# Antibody substitutions at the surface of a DUF7344 protein

The starting design was an antibody Fv modelled against a largely helical face of a DUF7344 domain-containing protein from Haladaptatus. Every structure and binding outcome here was computed, and none was measured.

Target sequence: MVGEAMTNSETPTETGISTAAPSTRDLSNVFDALQRPERRTVLSFLHECDADTIELDELGAHVSSRLTGTDETLVRSMLHHHHLPKLADYGFIDYDRTTLVIRPCADVDELLPLFVE

Starting design: VH: QVQLVESGGGVVRPGRSLRLSCAASGFTFSSDDMNWVRQAPGKGLEWVAYIRSAGNRKYYRDSVKGRFTISRDDSKNTLYLQMNSLRTEDTAVYYCAREPEILDPGYATVIAMDVWGLGTTVTVSS VL: DIVMTQSPLSLSVTPGEPASISCRSSQSVTFLPGVYFLDWYLQKPGHSPQLLIYLNTYRFSGVPDRFSGSGSGTEYTLKISRVEAEDVGVYYCMQTYEIPYTFGQGTKLEIK

In silico complex, binder last:
Amino acid sequence: MVGEAMTNSETPTETGISTAAPSTRDLSNVFDALQRPERRTVLSFLHECDADTIELDELGAHVSSRLTGTDETLVRSMLHHHHLPKLADYGFIDYDRTTLVIRPCADVDELLPLFVE
Amino acid sequence: QVQLVESGGGVVRPGRSLRLSCAASGFTFSSDDMNWVRQAPGKGLEWVAYIRSAGNRKYYRDSVKGRFTISRDDSKNTLYLQMNSLRTEDTAVYYCAREPEILDPGYATVIAMDVWGLGTTVTVSS
Amino acid sequence: DIVMTQSPLSLSVTPGEPASISCRSSQSVTFLPGVYFLDWYLQKPGHSPQLLIYLNTYRFSGVPDRFSGSGSGTEYTLKISRVEAEDVGVYYCMQTYEIPYTFGQGTKLEIK
Repeated sequence: MVGEAMTNSETPTETGISTAAPSTRDLSNVFDALQRPERRTVLSFLHECDADTIELDELGAHVSSRLTGTDETLVRSMLHHHHLPKLADYGFIDYDRTTLVIRPCADVDELLPLFVE
Repeated sequence: QVQLVESGGGVVRPGRSLRLSCAASGFTFSSDDMNWVRQAPGKGLEWVAYIRSAGNRKYYRDSVKGRFTISRDDSKNTLYLQMNSLRTEDTAVYYCAREPEILDPGYATVIAMDVWGLGTTVTVSS
Repeated sequence: DIVMTQSPLSLSVTPGEPASISCRSSQSVTFLPGVYFLDWYLQKPGHSPQLLIYLNTYRFSGVPDRFSGSGSGTEYTLKISRVEAEDVGVYYCMQTYEIPYTFGQGTKLEIK
């Protein structure tokens, strides 16, 4: 399905783009999303930024600047290949792997403050 | 410690079905992506299927698509491979392999299969 | 699909001497320059595969420093600076850049 017979996309375009789902309400998914500093930094930035969309380059620069002792190119590569798809699977974002654009889901602003502790 | 144990292999005739299981222990199974990889007798490794930690994205090699189904039950720490319409070409040792969140200290998350099971043998013959 | 081609397919080495295994991909296996989605595995006789090198150049925990990976573009190399008896087995490169993940054919390393 990610070999792209399958959708992970917004429904309105109907070209394999699914509708951004409401955020997951499963507490286990929230804990898993928060296990990695890369994903915590992504979610925190999306919350602070309050933008409709963000490009990978901008997000990657921010995440890399906050993670000390890490290879910036490795971090950006793994955001694209692993972390952003995982956050999308849990319903926190919609990530377009072709355009490299991230759209926060509405629930990110509502749920993240409850678990920042 | 970290361990993967496959089961469910056997000898079957073409057209029949088998379900493989992979029992995971010693790590947080629900956080990791999982793979099935097979090796026909005397041959190299061949990737078969992948499932994301959330269980909502599944991918298959073309030769098994439509016949095999990968699934996971995080409450049982178990990965499955349902194999329908088996063919003689499916004869192999089947391994499950973990694609972990954390591979080495001090690095960002990377993509690799660090822990493999011992394998379970599937033989499809008349 | 990305085709991975190894050479040689068989290698016989005197203990203490170096060995080199080549892996070619049919297309680039990188998203950003400097990070290559190319892993190396060793399958010792009678055992499951084990990870040696990930992302072309990073040694997995516990792997001796006589193993090293290098390369870029579509050409990658695993080197063993000084082969030991425990290094016997079949070596596979694998790309993780895109699904389906694909392995090379394997290189069997034996001791003379």

Residues are numbered sequentially along each chain, without an antibody numbering scheme. The light chain made mostly nonpolar contacts, with F31, L32, V35 and F37 of its CDR-L1 loop lying along the target helix from T73 to H81. The heavy chain's contacts were more polar. Its CDR-H2 loop met target K86, D89 and Y90, while in CDR-H3, heavy-chain E101 formed salt bridges with target R39 and K86.

Each variant was compared with the reference, the best design up to that point.

## 1. Light-chain F31V

Light-chain F31V sharply reduced predicted binding. The phenylalanine had rested against target L56, H80, H81 and L100. Valine is also hydrophobic but is probably too short to span that patch, although the variant gave no reliable pose to inspect.

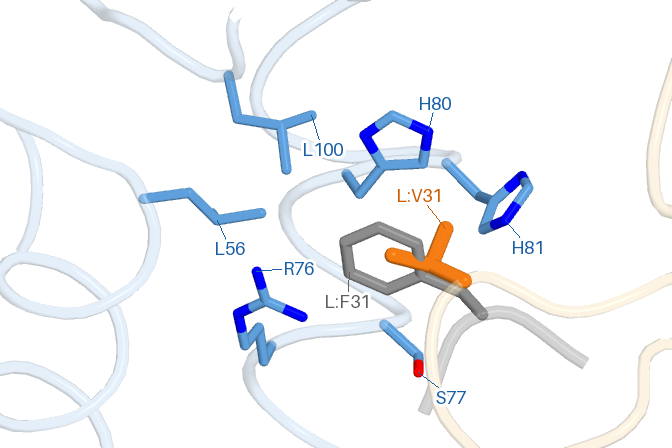
Light-chain F31V near target L56, H80, H81 and L100, with the old side chain gray, the new one orange and target residues blue. The close-ups each come from a single predicted structure, whose polar contacts are dashed; the text follows the consensus of the predictions, so the two can differ.

## 2. Heavy-chain R52H and light-chain L32S

Combining heavy-chain R52H with light-chain L32S gave much lower predicted affinity. The arginine had formed a salt bridge with target D89, and the leucine had lain against target T73 and R76. The variant could not be placed with confidence, and the loss cannot be assigned to either substitution alone.

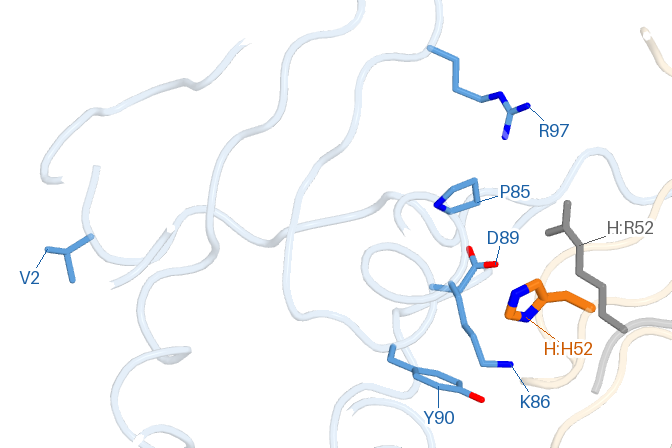
Heavy-chain R52H near target P85, K86, D89 and Y90.

## 3. Heavy-chain A108E

Predicted binding was essentially unchanged by heavy-chain A108E. The CDR-H3 alanine had touched target L74, whereas glutamate found no steady partner. Nearby contacts with target H82 and H83 also lapsed, at little apparent cost. Alanine was retained.

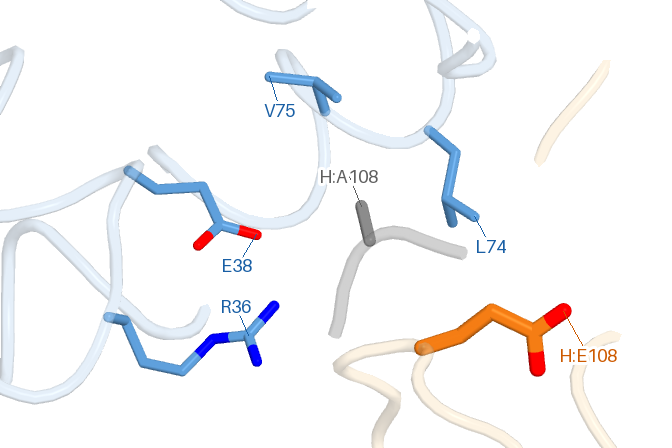
Heavy-chain A108E near target R36, E38, L74 and V75.

## 4. Light-chain F31K and F37N

With light-chain F31K and F37N together, predicted affinity was far lower. In a shifted pose, the lysine kept target L100 and hydrogen-bonded to the backbone of target T98, but left L56, H80 and H81. The asparagine replaced a ring's packing against target S77, M78 and H81 with a hydrogen bond to H81. Polar contacts apparently made a poor exchange for the pair of aromatic rings.

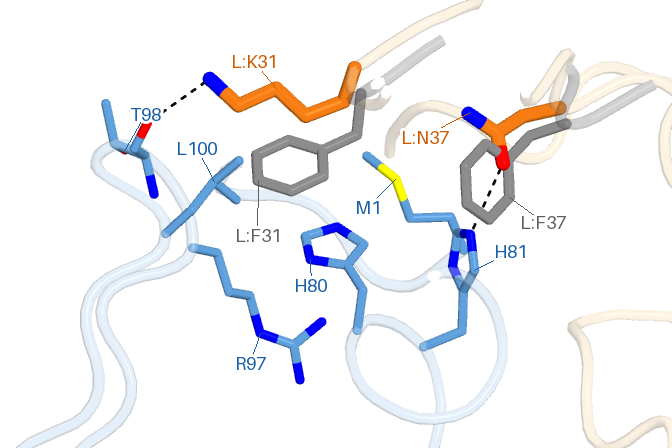
Light-chain F31K and F37N near target H80, H81, T98 and L100, with the old binder laid onto the new pose.

## 5. Light-chain Y58H

Light-chain Y58H left predicted binding about the same, and the reference stood. This CDR-L2 tyrosine had only grazed target D71 and L74, so little seems to have been lost when histidine made no lasting contact.

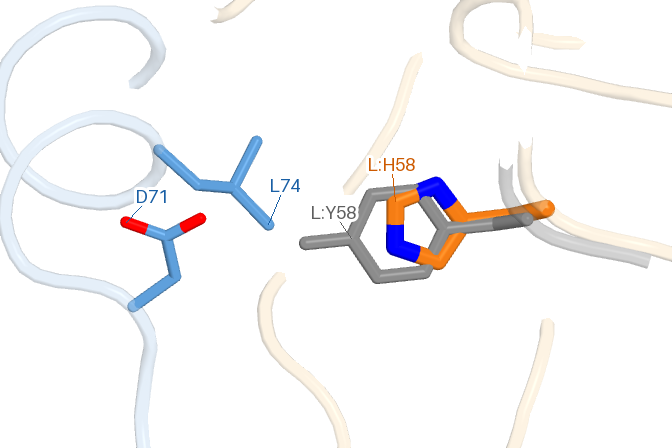
Light-chain Y58H near target D71 and L74.

## 6. Heavy-chain R52S

Heavy-chain R52S improved predicted binding and became the reference. Serine gave up the salt bridge and only brushed target D89, but the pose shifted: heavy-chain A54 now packed against D89, and heavy-chain N56 gained a hydrogen bond to it. CDR-H3 lost some contacts, including its salt bridge to target K86. A small side chain may have let CDR-H2 settle more favorably around the aspartate.

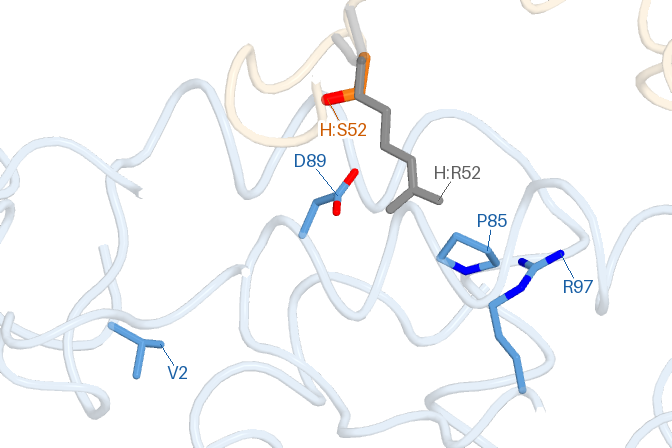
Heavy-chain R52S near target P85, D89 and R97.

## 7. Heavy-chain S53L

Predicted affinity was lower with heavy-chain S53L. Serine had hydrogen-bonded to target K86 and Y90, whereas leucine leaned on target D32. The pose moved, and heavy-chain N56 lost its hold on target D89, suggesting that the extra bulk displaced the loop.

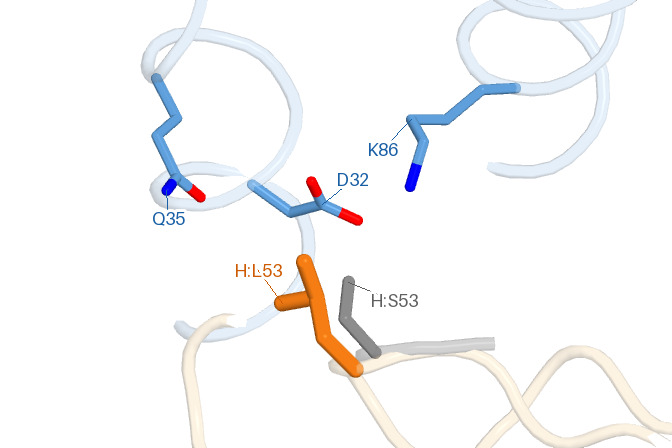
Heavy-chain S53L near target D32, Q35 and K86, with the old binder laid onto the new pose.

## 8. Heavy-chain A54L

Heavy-chain A54L reduced predicted binding. Leucine touched target D89 and Y90 just as alanine had, while heavy-chain V110 lost contact with target L74. The local contacts do not explain the decline.

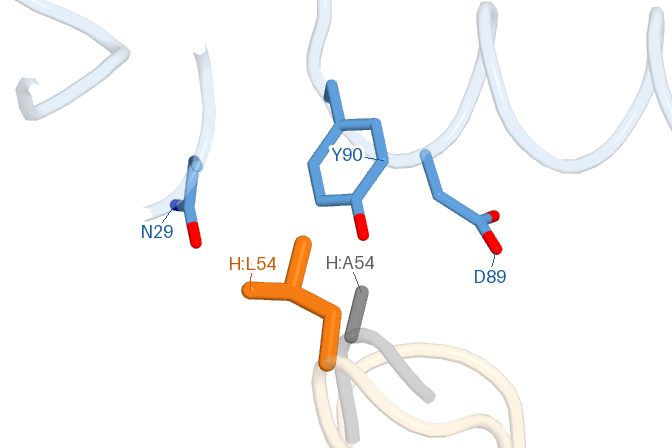
Heavy-chain A54L near target N29, D89 and Y90.

## 9. Light-chain F31P

Light-chain F31P made predicted affinity much lower. In the reference, the ring lay against target L56, S77, H80, H81 and L100; with proline, no dependable pose emerged. Proline lacks the ring's reach and constrains the backbone, and either could have unsettled CDR-L1.

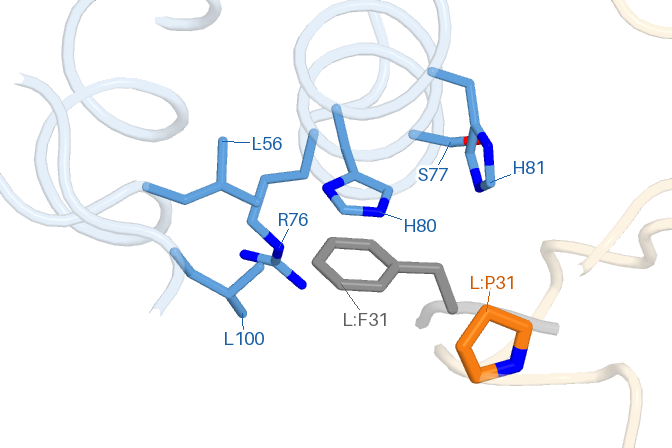
Light-chain F31P near target L56, S77, H80, H81 and L100.

## 10. Heavy-chain N56Q

After heavy-chain N56Q, predicted binding was effectively unchanged. Like asparagine, glutamine packed against target D89 and hydrogen-bonded to it, now through the aspartate's backbone. The longer amide appeared to do a similar job, and asparagine stayed.

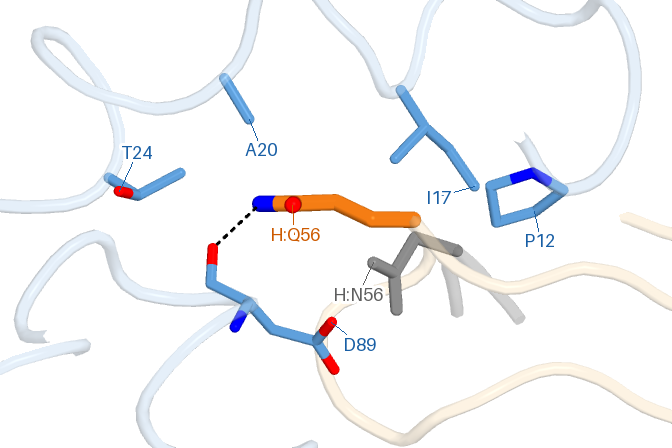
Heavy-chain N56Q near target I17, A20, T24 and D89.

## 11. Heavy-chain S53A and light-chain L55I

Pairing heavy-chain S53A with light-chain L55I gave higher predicted affinity, and both were carried forward. Alanine lost serine's hydrogen bonds to target K86 and Y90 and only skimmed that surface. Isoleucine kept leucine's contact with target M78 and added L74.

Elsewhere, heavy-chain E101 regained its salt bridge with target K86, and hydrogen bonds formed to target E38 and D71. A better hydrophobic fit or a subtle loop adjustment could be responsible, but neither substitution was tested alone.

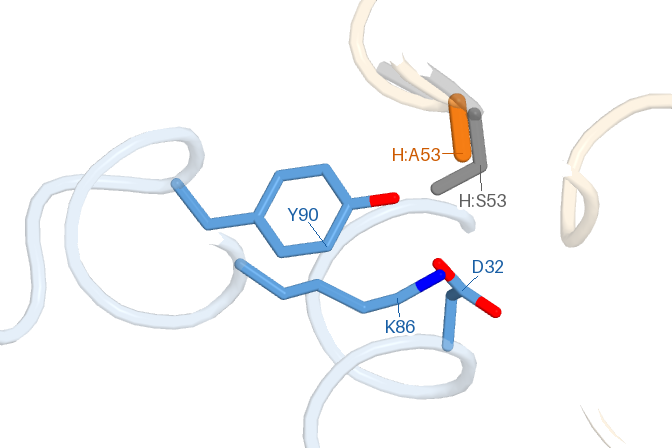
Heavy-chain S53A near target D32, K86 and Y90.

## 12. Light-chain F31P

On the updated reference, light-chain F31P greatly reduced predicted binding. It removed the ring that met target L56, H80, H81 and L100, and again left the pose uncertain. The gains elsewhere apparently could not compensate.

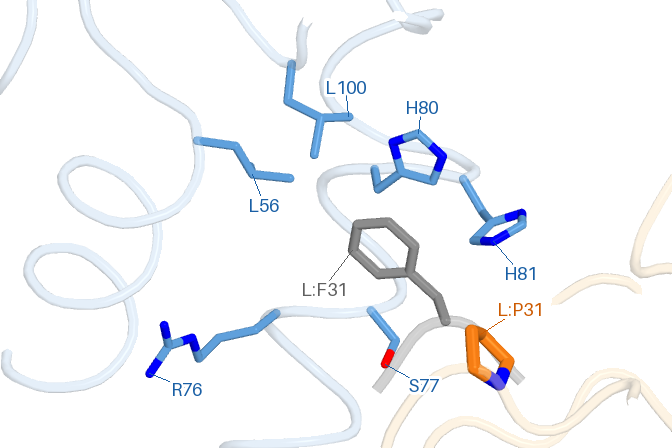
Light-chain F31P near target L56, H80, H81 and L100, with the variant laid onto the earlier design's pose.

## 13. Heavy-chain Y107G

Predicted binding improved with heavy-chain Y107G, which joined the reference. Glycine lost the tyrosine's packing against target L74 but kept the backbone hydrogen bond to target R36. Heavy-chain D104 now reached target L74, and heavy-chain A108 met target T70, although the salt bridge to target K86 and some other packing lapsed. Glycine's flexibility may have helped CDR-H3 bring these neighbors into contact.

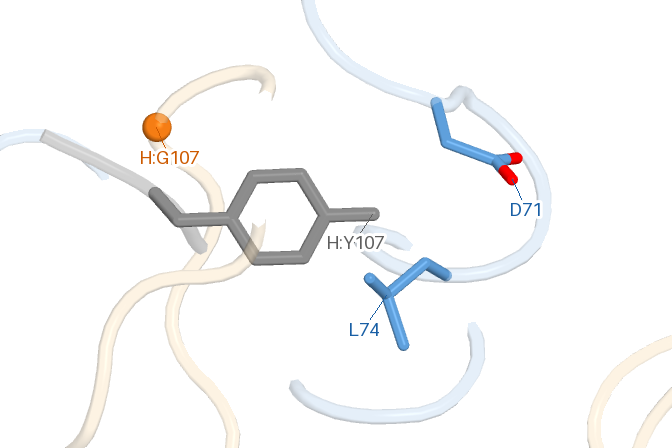
Heavy-chain Y107G near target D71 and L74.

## 14. Heavy-chain R57H

Heavy-chain R57H led to far lower predicted affinity. Arginine had formed a salt bridge with target D89; histidine, shorter and mostly neutral, kept the packing but offered a hydrogen bond instead. The pose shifted, and heavy-chain A54 and N56 lost their contacts with that aspartate. The arginine's charge and reach probably anchored the loop.

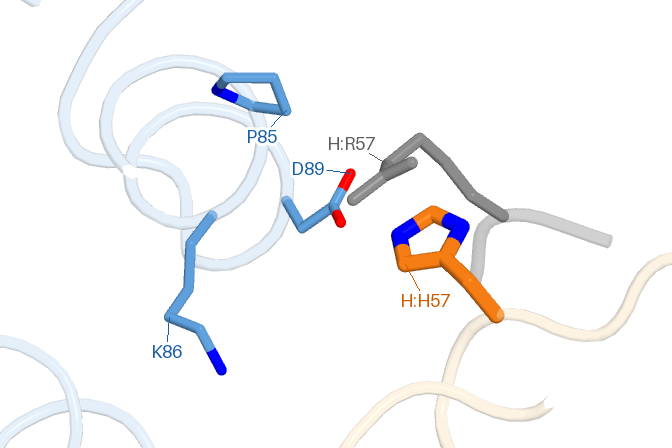
Heavy-chain R57H near target P85, K86 and D89.

## 15. Light-chain L32E

Predicted binding was reduced by light-chain L32E. Glutamate kept leucine's contacts with target T73 and R76 and added a salt bridge to R76, while light-chain T96 lost its backbone hydrogen bond to target H81. The new ion pair may not have repaid the cost of partly burying a charge.

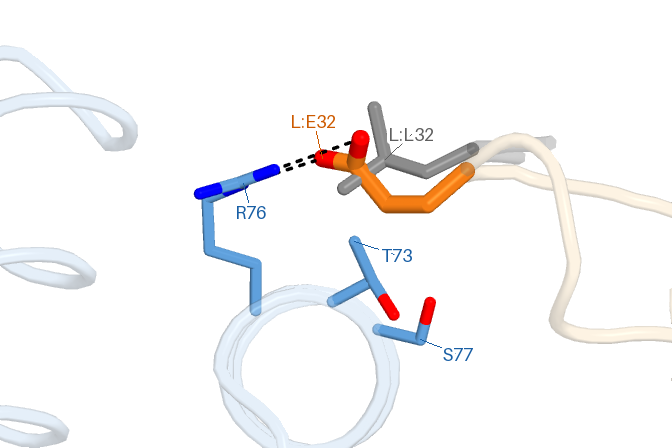
Light-chain L32E near target T73, R76 and S77, with the old binder laid onto the new pose.

## What this target wants from a binder

The best design carried heavy-chain R52S, S53A and Y107G with light-chain L55I. Its interface was confidently modelled, and its predicted affinity was far higher than the starting design's.

Final design: VH: QVQLVESGGGVVRPGRSLRLSCAASGFTFSSDDMNWVRQAPGKGLEWVAYISAAGNRKYYRDSVKGRFTISRDDSKNTLYLQMNSLRTEDTAVYYCAREPEILDPGGATVIAMDVWGLGTTVTVSS VL: DIVMTQSPLSLSVTPGEPASISCRSSQSVTFLPGVYFLDWYLQKPGHSPQLLIYINTYRFSGVPDRFSGSGSGTEYTLKISRVEAEDVGVYYCMQTYEIPYTFGQGTKLEIK

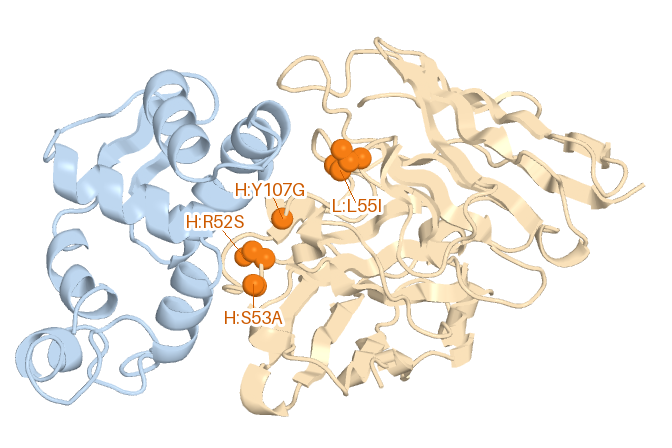
The final complex, with the target pale blue, the binder pale orange and side chains that differ from the start as orange spheres.

Along the target helix from T73 to H81, the predictions favor a hydrophobic light-chain surface. The evidence is strongest for light-chain F31, whose ring also reached target L56 and L100. Leucine did better than glutamate at light-chain 32, and light-chain F37 looks worth keeping, though it was never changed alone.

Around target D89, they favor arginine at heavy-chain 57 and small side chains at heavy-chain 52 to 54, with either amide accepted at heavy-chain 56. In CDR-H3, glycine was preferred to tyrosine at heavy-chain 107. Heavy-chain E101 and T109 supplied polar contacts to target R39, R36 and E38, but were not varied.

The changes to avoid, by these predictions, are removing the light-chain F31 ring, putting leucine at heavy-chain 53 or 54, and giving up heavy-chain R57. A salt bridge alone was a poor guide: one could be removed with a predicted gain, and another was added with a predicted loss.